User: The target is chorismate mutase from Nocardiaceae.

Target sequence: MSASIDFAAASFTRTDDADVTAAEHEIDAMHDEIERLDATILAAVERRNEVARTVGLAQAAQGRSASNVREMSALQRFGDLGQEGRTLGMLLLRMGRGRMAH

Starting minibinder: MSAAARKWLGNLDFLVLALPDTDDEDDYRILLELTESIIVRVRAHQAANGDDNSEIVRRFERVADELRRRLQ

Structure prediction before any mutation:
């Protein structure tokens, strides 16, 4: 069995290689930016959890309830992204208030 | 419509839209706490300013009632 016909496209590949390679580099750069954004999001979530826990402990020590006005405002901002944004906002709030059994 | 009422209606829209997003009991508890806190604030604003916020309060109370039913 021969696969030689598939390799006869070498001249075609050379003519378009610069355009394909540029597109591939641009897509790779977009993936790299997504990865940097993901790392930024993770770090922000971890820090948000730390700050939220600290605020919650401080409020409890003062005999105060959670800052529901601020929490509601945050949920509304995430809700601007639609259903997934509402879900994300609720997840962030749950994580910041601490882990729940079950 | 006042700025306060506009904000409360925005809060209400979130709560109504969030109910079908989840069946998680932890979410229901959070949403109920938020709703009850808003009801307290709307009533306090009405008492301090003489506004008639009874329709807004009634809408939040319906959300709270539904959340309580889901938690039972």
């Amino acid at each position: 069995m021969s696969a030689s016909i598939d390799f006869a496209a070498a001249s075609f590949t050379r003519t378009d290689d610069a355009d394909v390679t540029a597109a591939e580099h641009e897509i790779d750069a977009m993936h790299d930016e997504i990865e940097r954004l993901d790392a930024t999001i993770l770090a922000a979530v971890e820090r948000r959890n730390e700050v939220a826990r600290t605020v919650g402990l401080a409020q409890a020590a003062q005999g105060r309830s959670a800052s529901n006005v601020r929490e509601m405002s945050a949920l509304q901002r995430f809700g601007d992204l639609g259903q997934e944004g509402r879900t994300l906002g609720m997840l962030l709030l749950r994580m910041g208030r601490g882990r729940m059994a079950h | 419509m006042s700025a306060a009422a506009r904000k409360w209606l925005g809060n209400l829209d979130f709560l109504v839209l969030a109910l079908p997003d989840t069946d998680d009991e932890d979410d229901y508890r959070i949403l109920l706490e938020l709703t009850e806190s808003i009801i307290v604030r709307v009533r306090a604003h009405q008492a301090a300013n003489g506004d008639d916020n009874s329709e807004i309060v009634r809408r939040f109370e319906r959300v709270a009632d539904e959340l309580r039913r889901r938690l039972q």

All structures and binding outcomes here are computed, and none comes from a measurement.

What does L17G do in the binder's first helix?

Expert: It ranks about the same as the starting design, which remains the template. L17 rests against the target's R86, whereas glycine makes a backbone hydrogen bond to it. The binder's F14 also reaches target G79, while G10 loses a backbone hydrogen bond to target Q76. The leucine side chain seems dispensable.

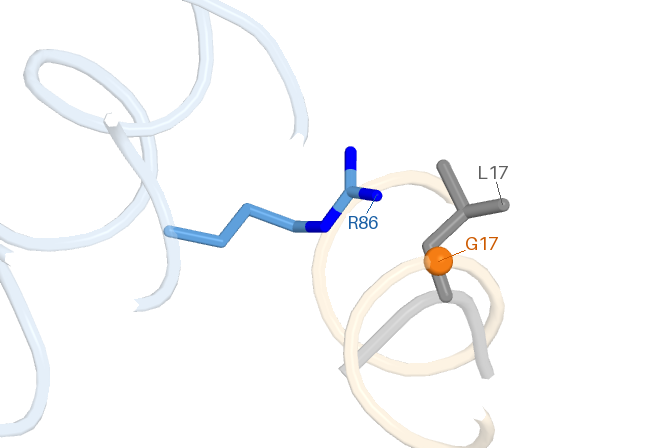
L17G beside R86, with the old side chain in gray, the new residue in orange and the target in blue. Each close-up shows one of several predicted models, with close polar atoms joined by dashes; the text goes by what most predictions agree on, which may be fewer bonds.

User: What about I30M, in the second helix?

Expert: Predicted affinity is lower, so I30 stays. Both side chains lie against the target's M90, L93, R94 and R97, so the contacts alone don't explain the drop. Compact, branched isoleucine may fit this patch better than flexible methionine.

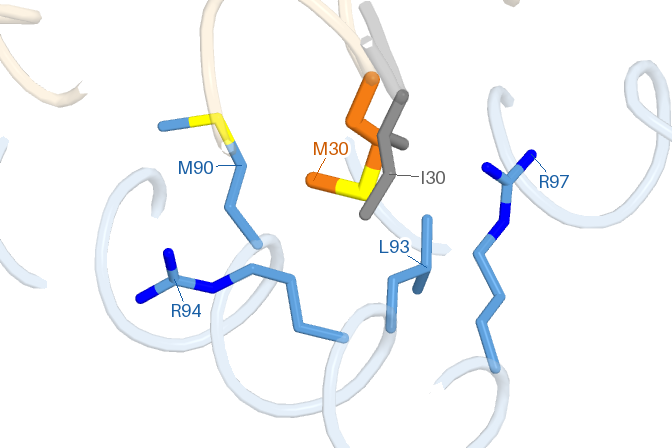
I30M with target residues M90, L93, R94 and R97.

User: And L34V, one turn further along?

Expert: It ranks far worse and is dropped. L34 sits against the target's N68, but with valine the binder cannot be placed reliably, so its new contacts are unknown. The shorter side chain may leave a gap in the interface.

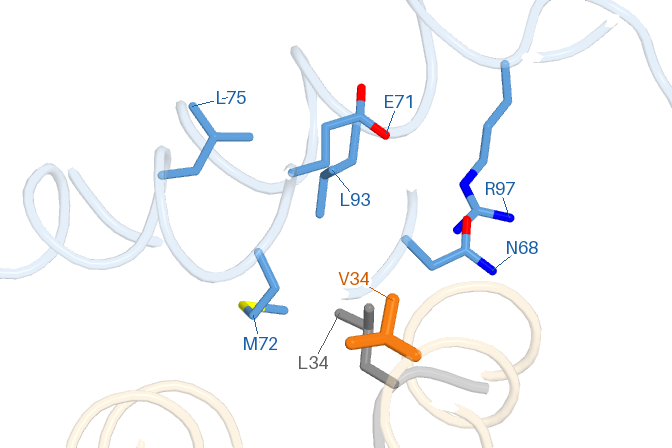
L34V amid target residues including N68, M72, L75 and L93.

User: How does F14I fare?

Expert: The ranking hardly moves, and the template keeps F14. The ring touches the target's M72, L75, Q76 and R86, and isoleucine retains all but R86. The binder's L15 gains contact with M72, while G10 loses its hydrogen bond to Q76. Hydrophobic bulk appears to matter more here than aromaticity.

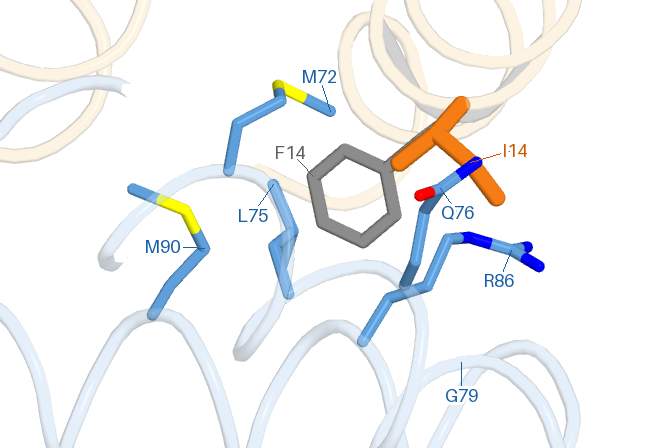
F14I among target residues including M72, L75, Q76 and R86.

User: What happens with D26Q, early in the second helix?

Expert: Predicted affinity is essentially unchanged, so D26 stays. Aspartate and glutamine both lean on the target's R94. The salt bridges to that arginine come from the binder's D24 and D27, which may be why this charge can be spared.

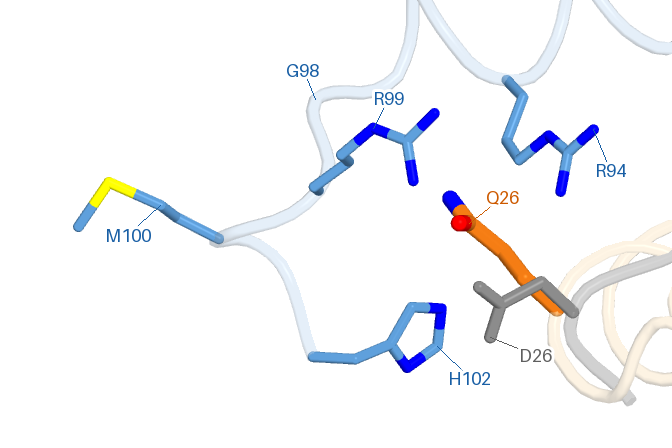
D26Q near target residues including R94, R99 and M100.

User: What does L34F do?

Expert: This is expected to hurt badly, and L34 is kept. Leucine's contact with the target's N68 gives way to a complex too uncertain to interpret. Since both valine and phenylalanine fare poorly, the site probably needs a closely matched size.

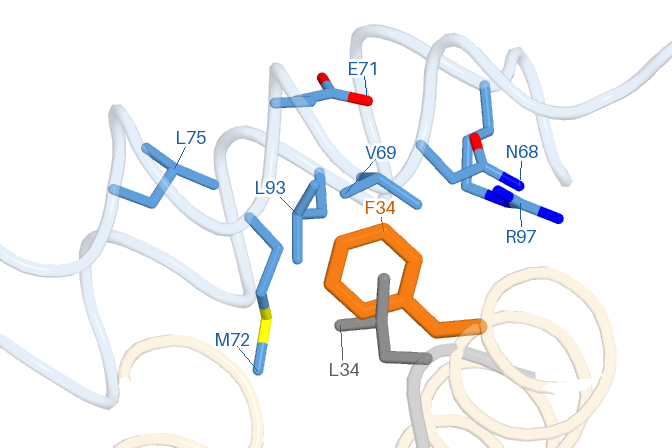
L34F surrounded by target residues including N68, M72 and L93.

User: How about L17E/D26F, with a mutation in each of those helices?

Expert: The pair ranks worse and is not carried forward. In the template, L17 touches the target's R86 and D26 touches its R94, but this design yields no dependable binding arrangement. Each position has tolerated a different substitution, and the loss cannot be assigned to either mutation.

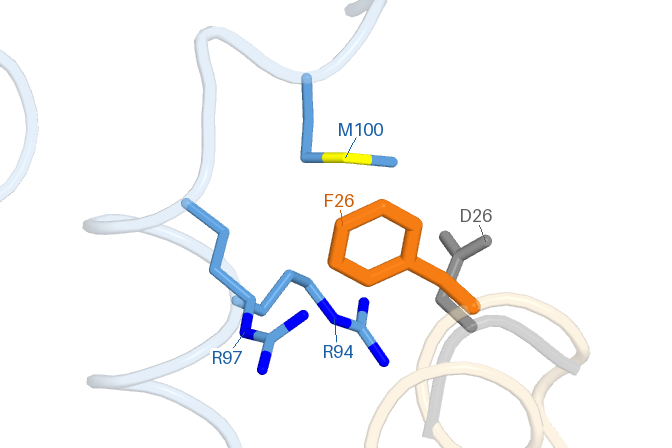
D26F near target residues R94, R97 and M100.

User: What about N11Q, in the first helix?

Expert: Predicted affinity is higher, and this design becomes the template. Asparagine and glutamine both contact the target's M72, so no new partner explains the gain. The extra methylene may let the side chain settle more comfortably against the methionine while keeping its polar tip.

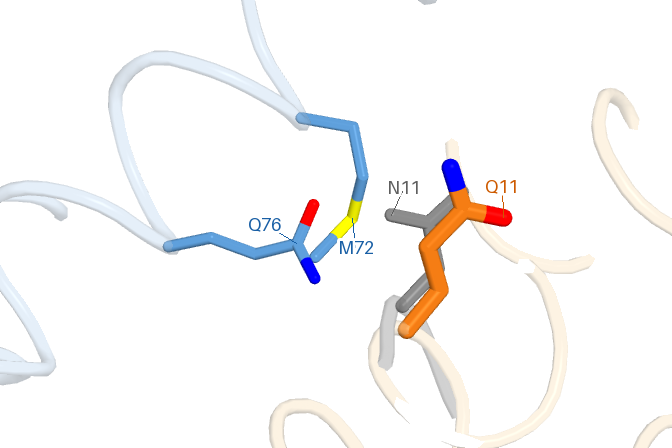
N11Q alongside target residues M72 and Q76.

User: And S37T, in the second helix?

Expert: It ranks worse than the N11Q template, so serine stays. S37 nestles against the target's N68, whereas threonine holds no consistent contact. The binder's E33 also loses its hydrogen bond to N68, though it is no longer close to the like-charged target E71. The added methyl may disturb a close fit around N68.

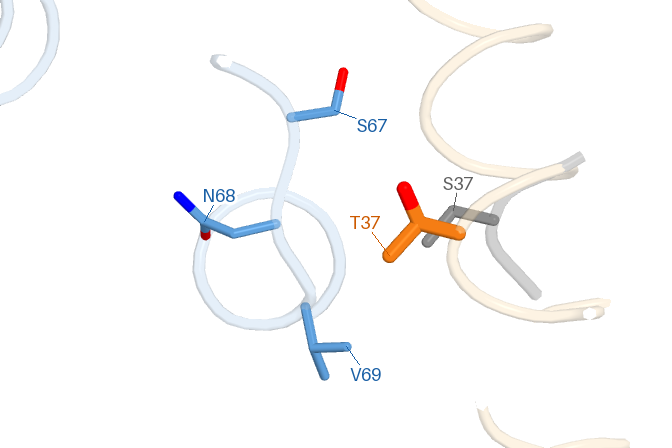
S37T with target residues S67, N68 and V69.

User: How does F14I/A18I do in the first helix?

Expert: Together they are expected to hurt, and neither is kept. I14 retains the ring's target partners, and the binder's L15 picks up M72. A18 only grazes the target's R86, while I18 presses against L75, R86 and M90. However, the binder's E33 loses its hydrogen bond to N68, along with its proximity to E71.

The added bulk may shift how the binder sits. F14I was neutral on the earlier template, which points toward A18I or the combination, but A18I is not tested alone.

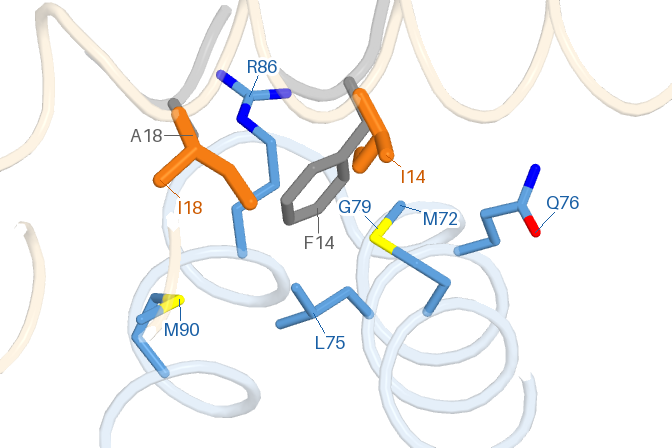
F14I/A18I facing target residues including M72, L75, R86 and M90.

User: What comes of L34I?

Expert: It ranks level with the template, which keeps leucine. Isoleucine preserves the contact with the target's N68 and adds M72. It has the same volume as leucine, supporting the idea that size governs this position.

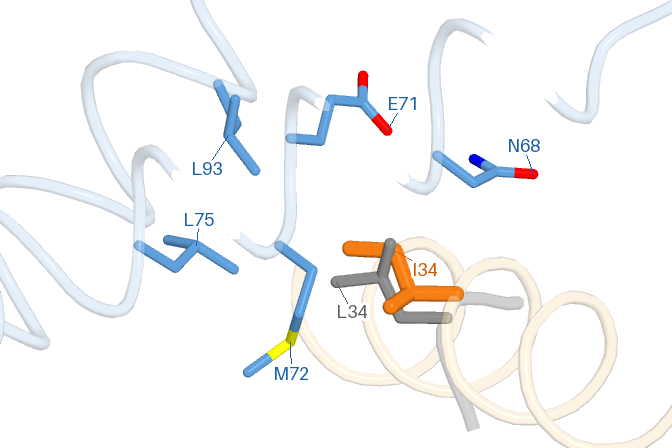
L34I near target residues including N68, M72 and L75.

User: What about E33D/I38M, both in the second helix?

Expert: This design ranks better and becomes the template, with N11Q retained. E33 hydrogen-bonds to the target's N68 and forms a salt bridge with R97, but lies near the negative E71. The shorter D33 keeps those favorable partners, avoids E71, and adds a backbone hydrogen bond to N68 and a salt bridge to R64. M38 extends isoleucine's contact with target M72 to include V69.

In the first helix, Q11 gains a hydrogen bond to target S73 and contact with Q76, while F14 trades Q76 for G79. Less repulsion and broader hydrophobic contact could both contribute, and neither mutation can take the credit alone.

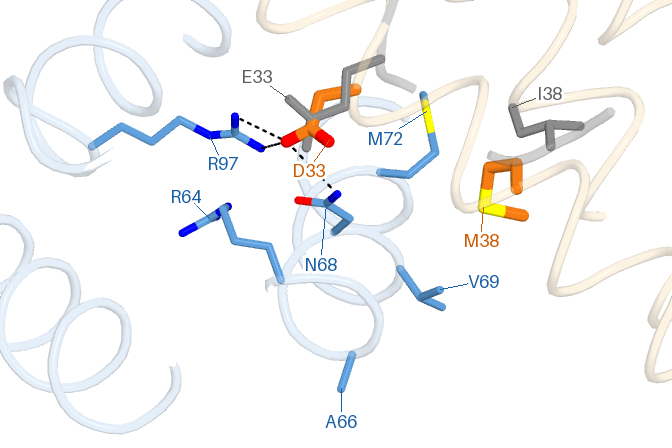
E33D/I38M with target residues including R64, N68, V69, M72 and R97.

User: How does G10E fare in the first helix?

Expert: Predicted affinity is much lower, so glycine stays. Both residues only brush the target's Q76, and the binder's D33 loses its salt bridge to R64. That is little to explain so large a drop. Glutamate may be awkward to accommodate here while gaining no charged partner.

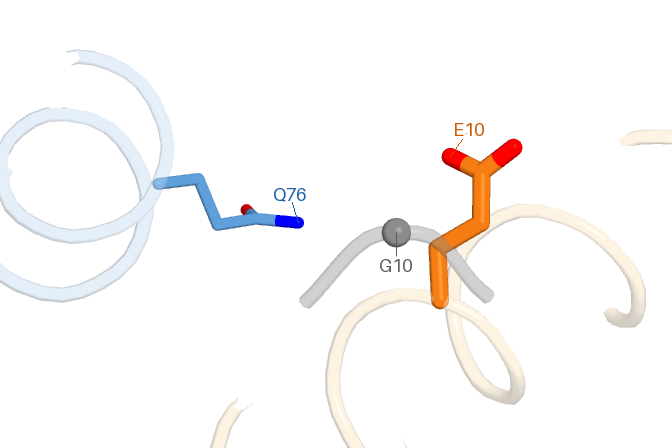
G10E next to target residue Q76.

User: And D21E, at the end of that helix?

Expert: It is expected to help, and it joins the template. D21 touches the target's Q83 and forms a salt bridge with R86. Glutamate does the same and also lies along R86, while the binder's F14 gains contact with target M90. The longer side chain plausibly adds packing without giving up the charge pairing.

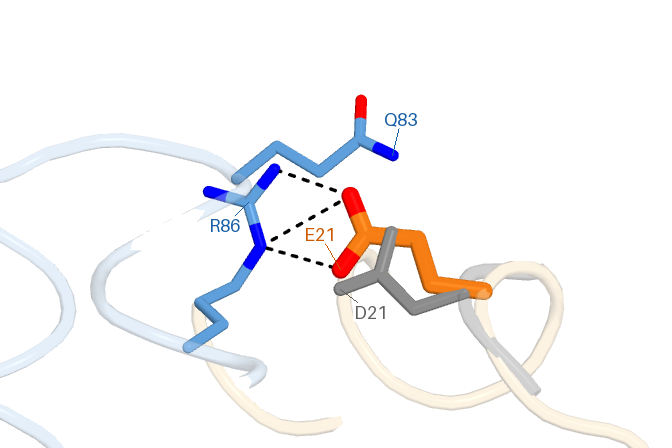
D21E with target residues Q83 and R86.

User: What does A3P/L17Q do in the first helix?

Expert: The ranking is much the same, and the template stands. Neither alanine nor proline at position 3 engages the target consistently. Q17 keeps leucine's contact with the target's R86 and adds a hydrogen bond to it, with no evident net benefit for the pair.

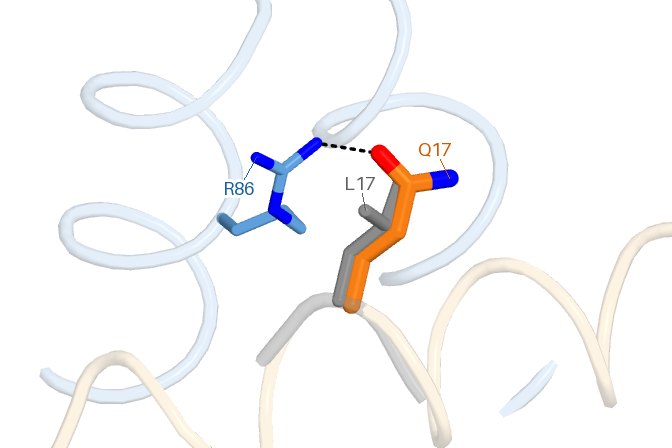
L17Q, from A3P/L17Q, beside target residue R86.

User: And L17Q by itself?

Expert: Again, predicted affinity is about unchanged, so L17 remains and A3P appears neutral too. Glutamine makes the same contact and extra hydrogen bond with the target's R86. Such a bond may gain little over bonding to water, and the glycine result likewise suggests that this position contributes little.

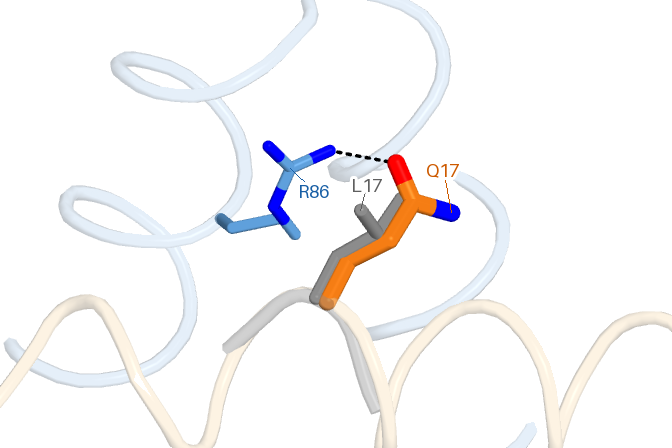
L17Q alone, with target residue R86.

User: What happens with S37G?

Expert: It ranks far worse and is discarded. In this template, S37 both fits against the target's N68 and hydrogen-bonds to it, while glycine scarcely reaches it. Glycine may also loosen the helix. Taken with the threonine result, this suggests the site needs a hydroxyl on a small, unbranched side chain.

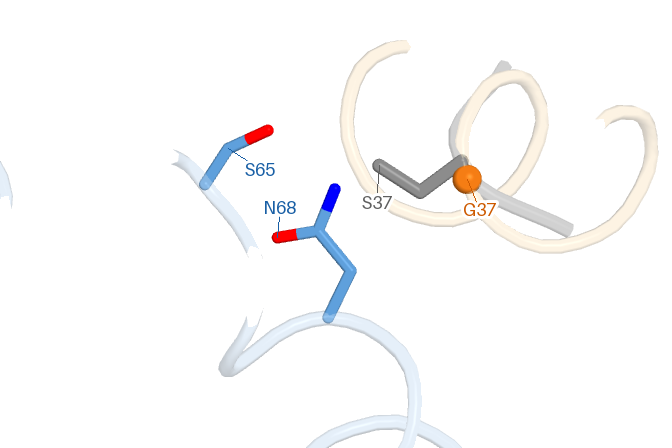
S37G near target residues S65 and N68.

User: How about R41Y, further along the second helix?

Expert: It is expected neither to help nor to hurt, so R41 stays. Arginine and tyrosine both rest against the target's V69. That contact probably relies on nonpolar surface, which either side chain supplies, rather than on charge.

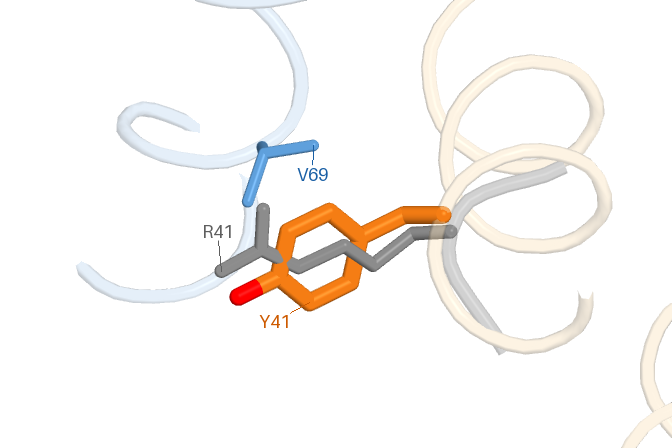
R41Y against target residue V69.

User: Which design is best overall?

Expert: The best carries N11Q/D21E/E33D/I38M. It ranks far better than the starting design, and its interface is predicted with confidence.

Final sequence: MSAAARKWLGQLDFLVLALPETDDEDDYRILLDLTESMIVRVRAHQAANGDDNSEIVRRFERVADELRRRLQ

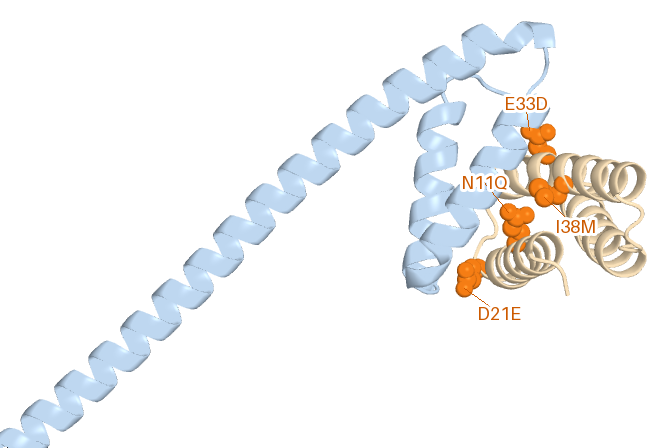
The final complex, with the target in pale blue, the binder in pale orange and the mutated side chains as orange spheres.

User: What does this target want from a binder?

Expert: The predictions favor a closely fitted hydrophobic core across the target's M72, L75, M90 and L93. On the binder, that means phenylalanine at 14, where isoleucine alone is tolerated, isoleucine at 30, and leucine or isoleucine at 34. Methionine at 38, covering target V69 and M72, is favored together with D33.

Around that core, they favor polar side chains of suitable length. The binder's Q11 reaches target M72, S73 and Q76, and its S37 and D33 hydrogen-bond to N68. Acidic residues meet the target's arginines: E21 pairs with R86, D24 and D27 with R94, and D33 with R97. Binder positions 3, 17, 26 and 41 appear more forgiving.

The changes most worth avoiding are valine or phenylalanine at 34, glycine at 37 and glutamate at 10. Threonine at 37, methionine at 30, and the pairs F14I/A18I and L17E/D26F also lower predicted affinity.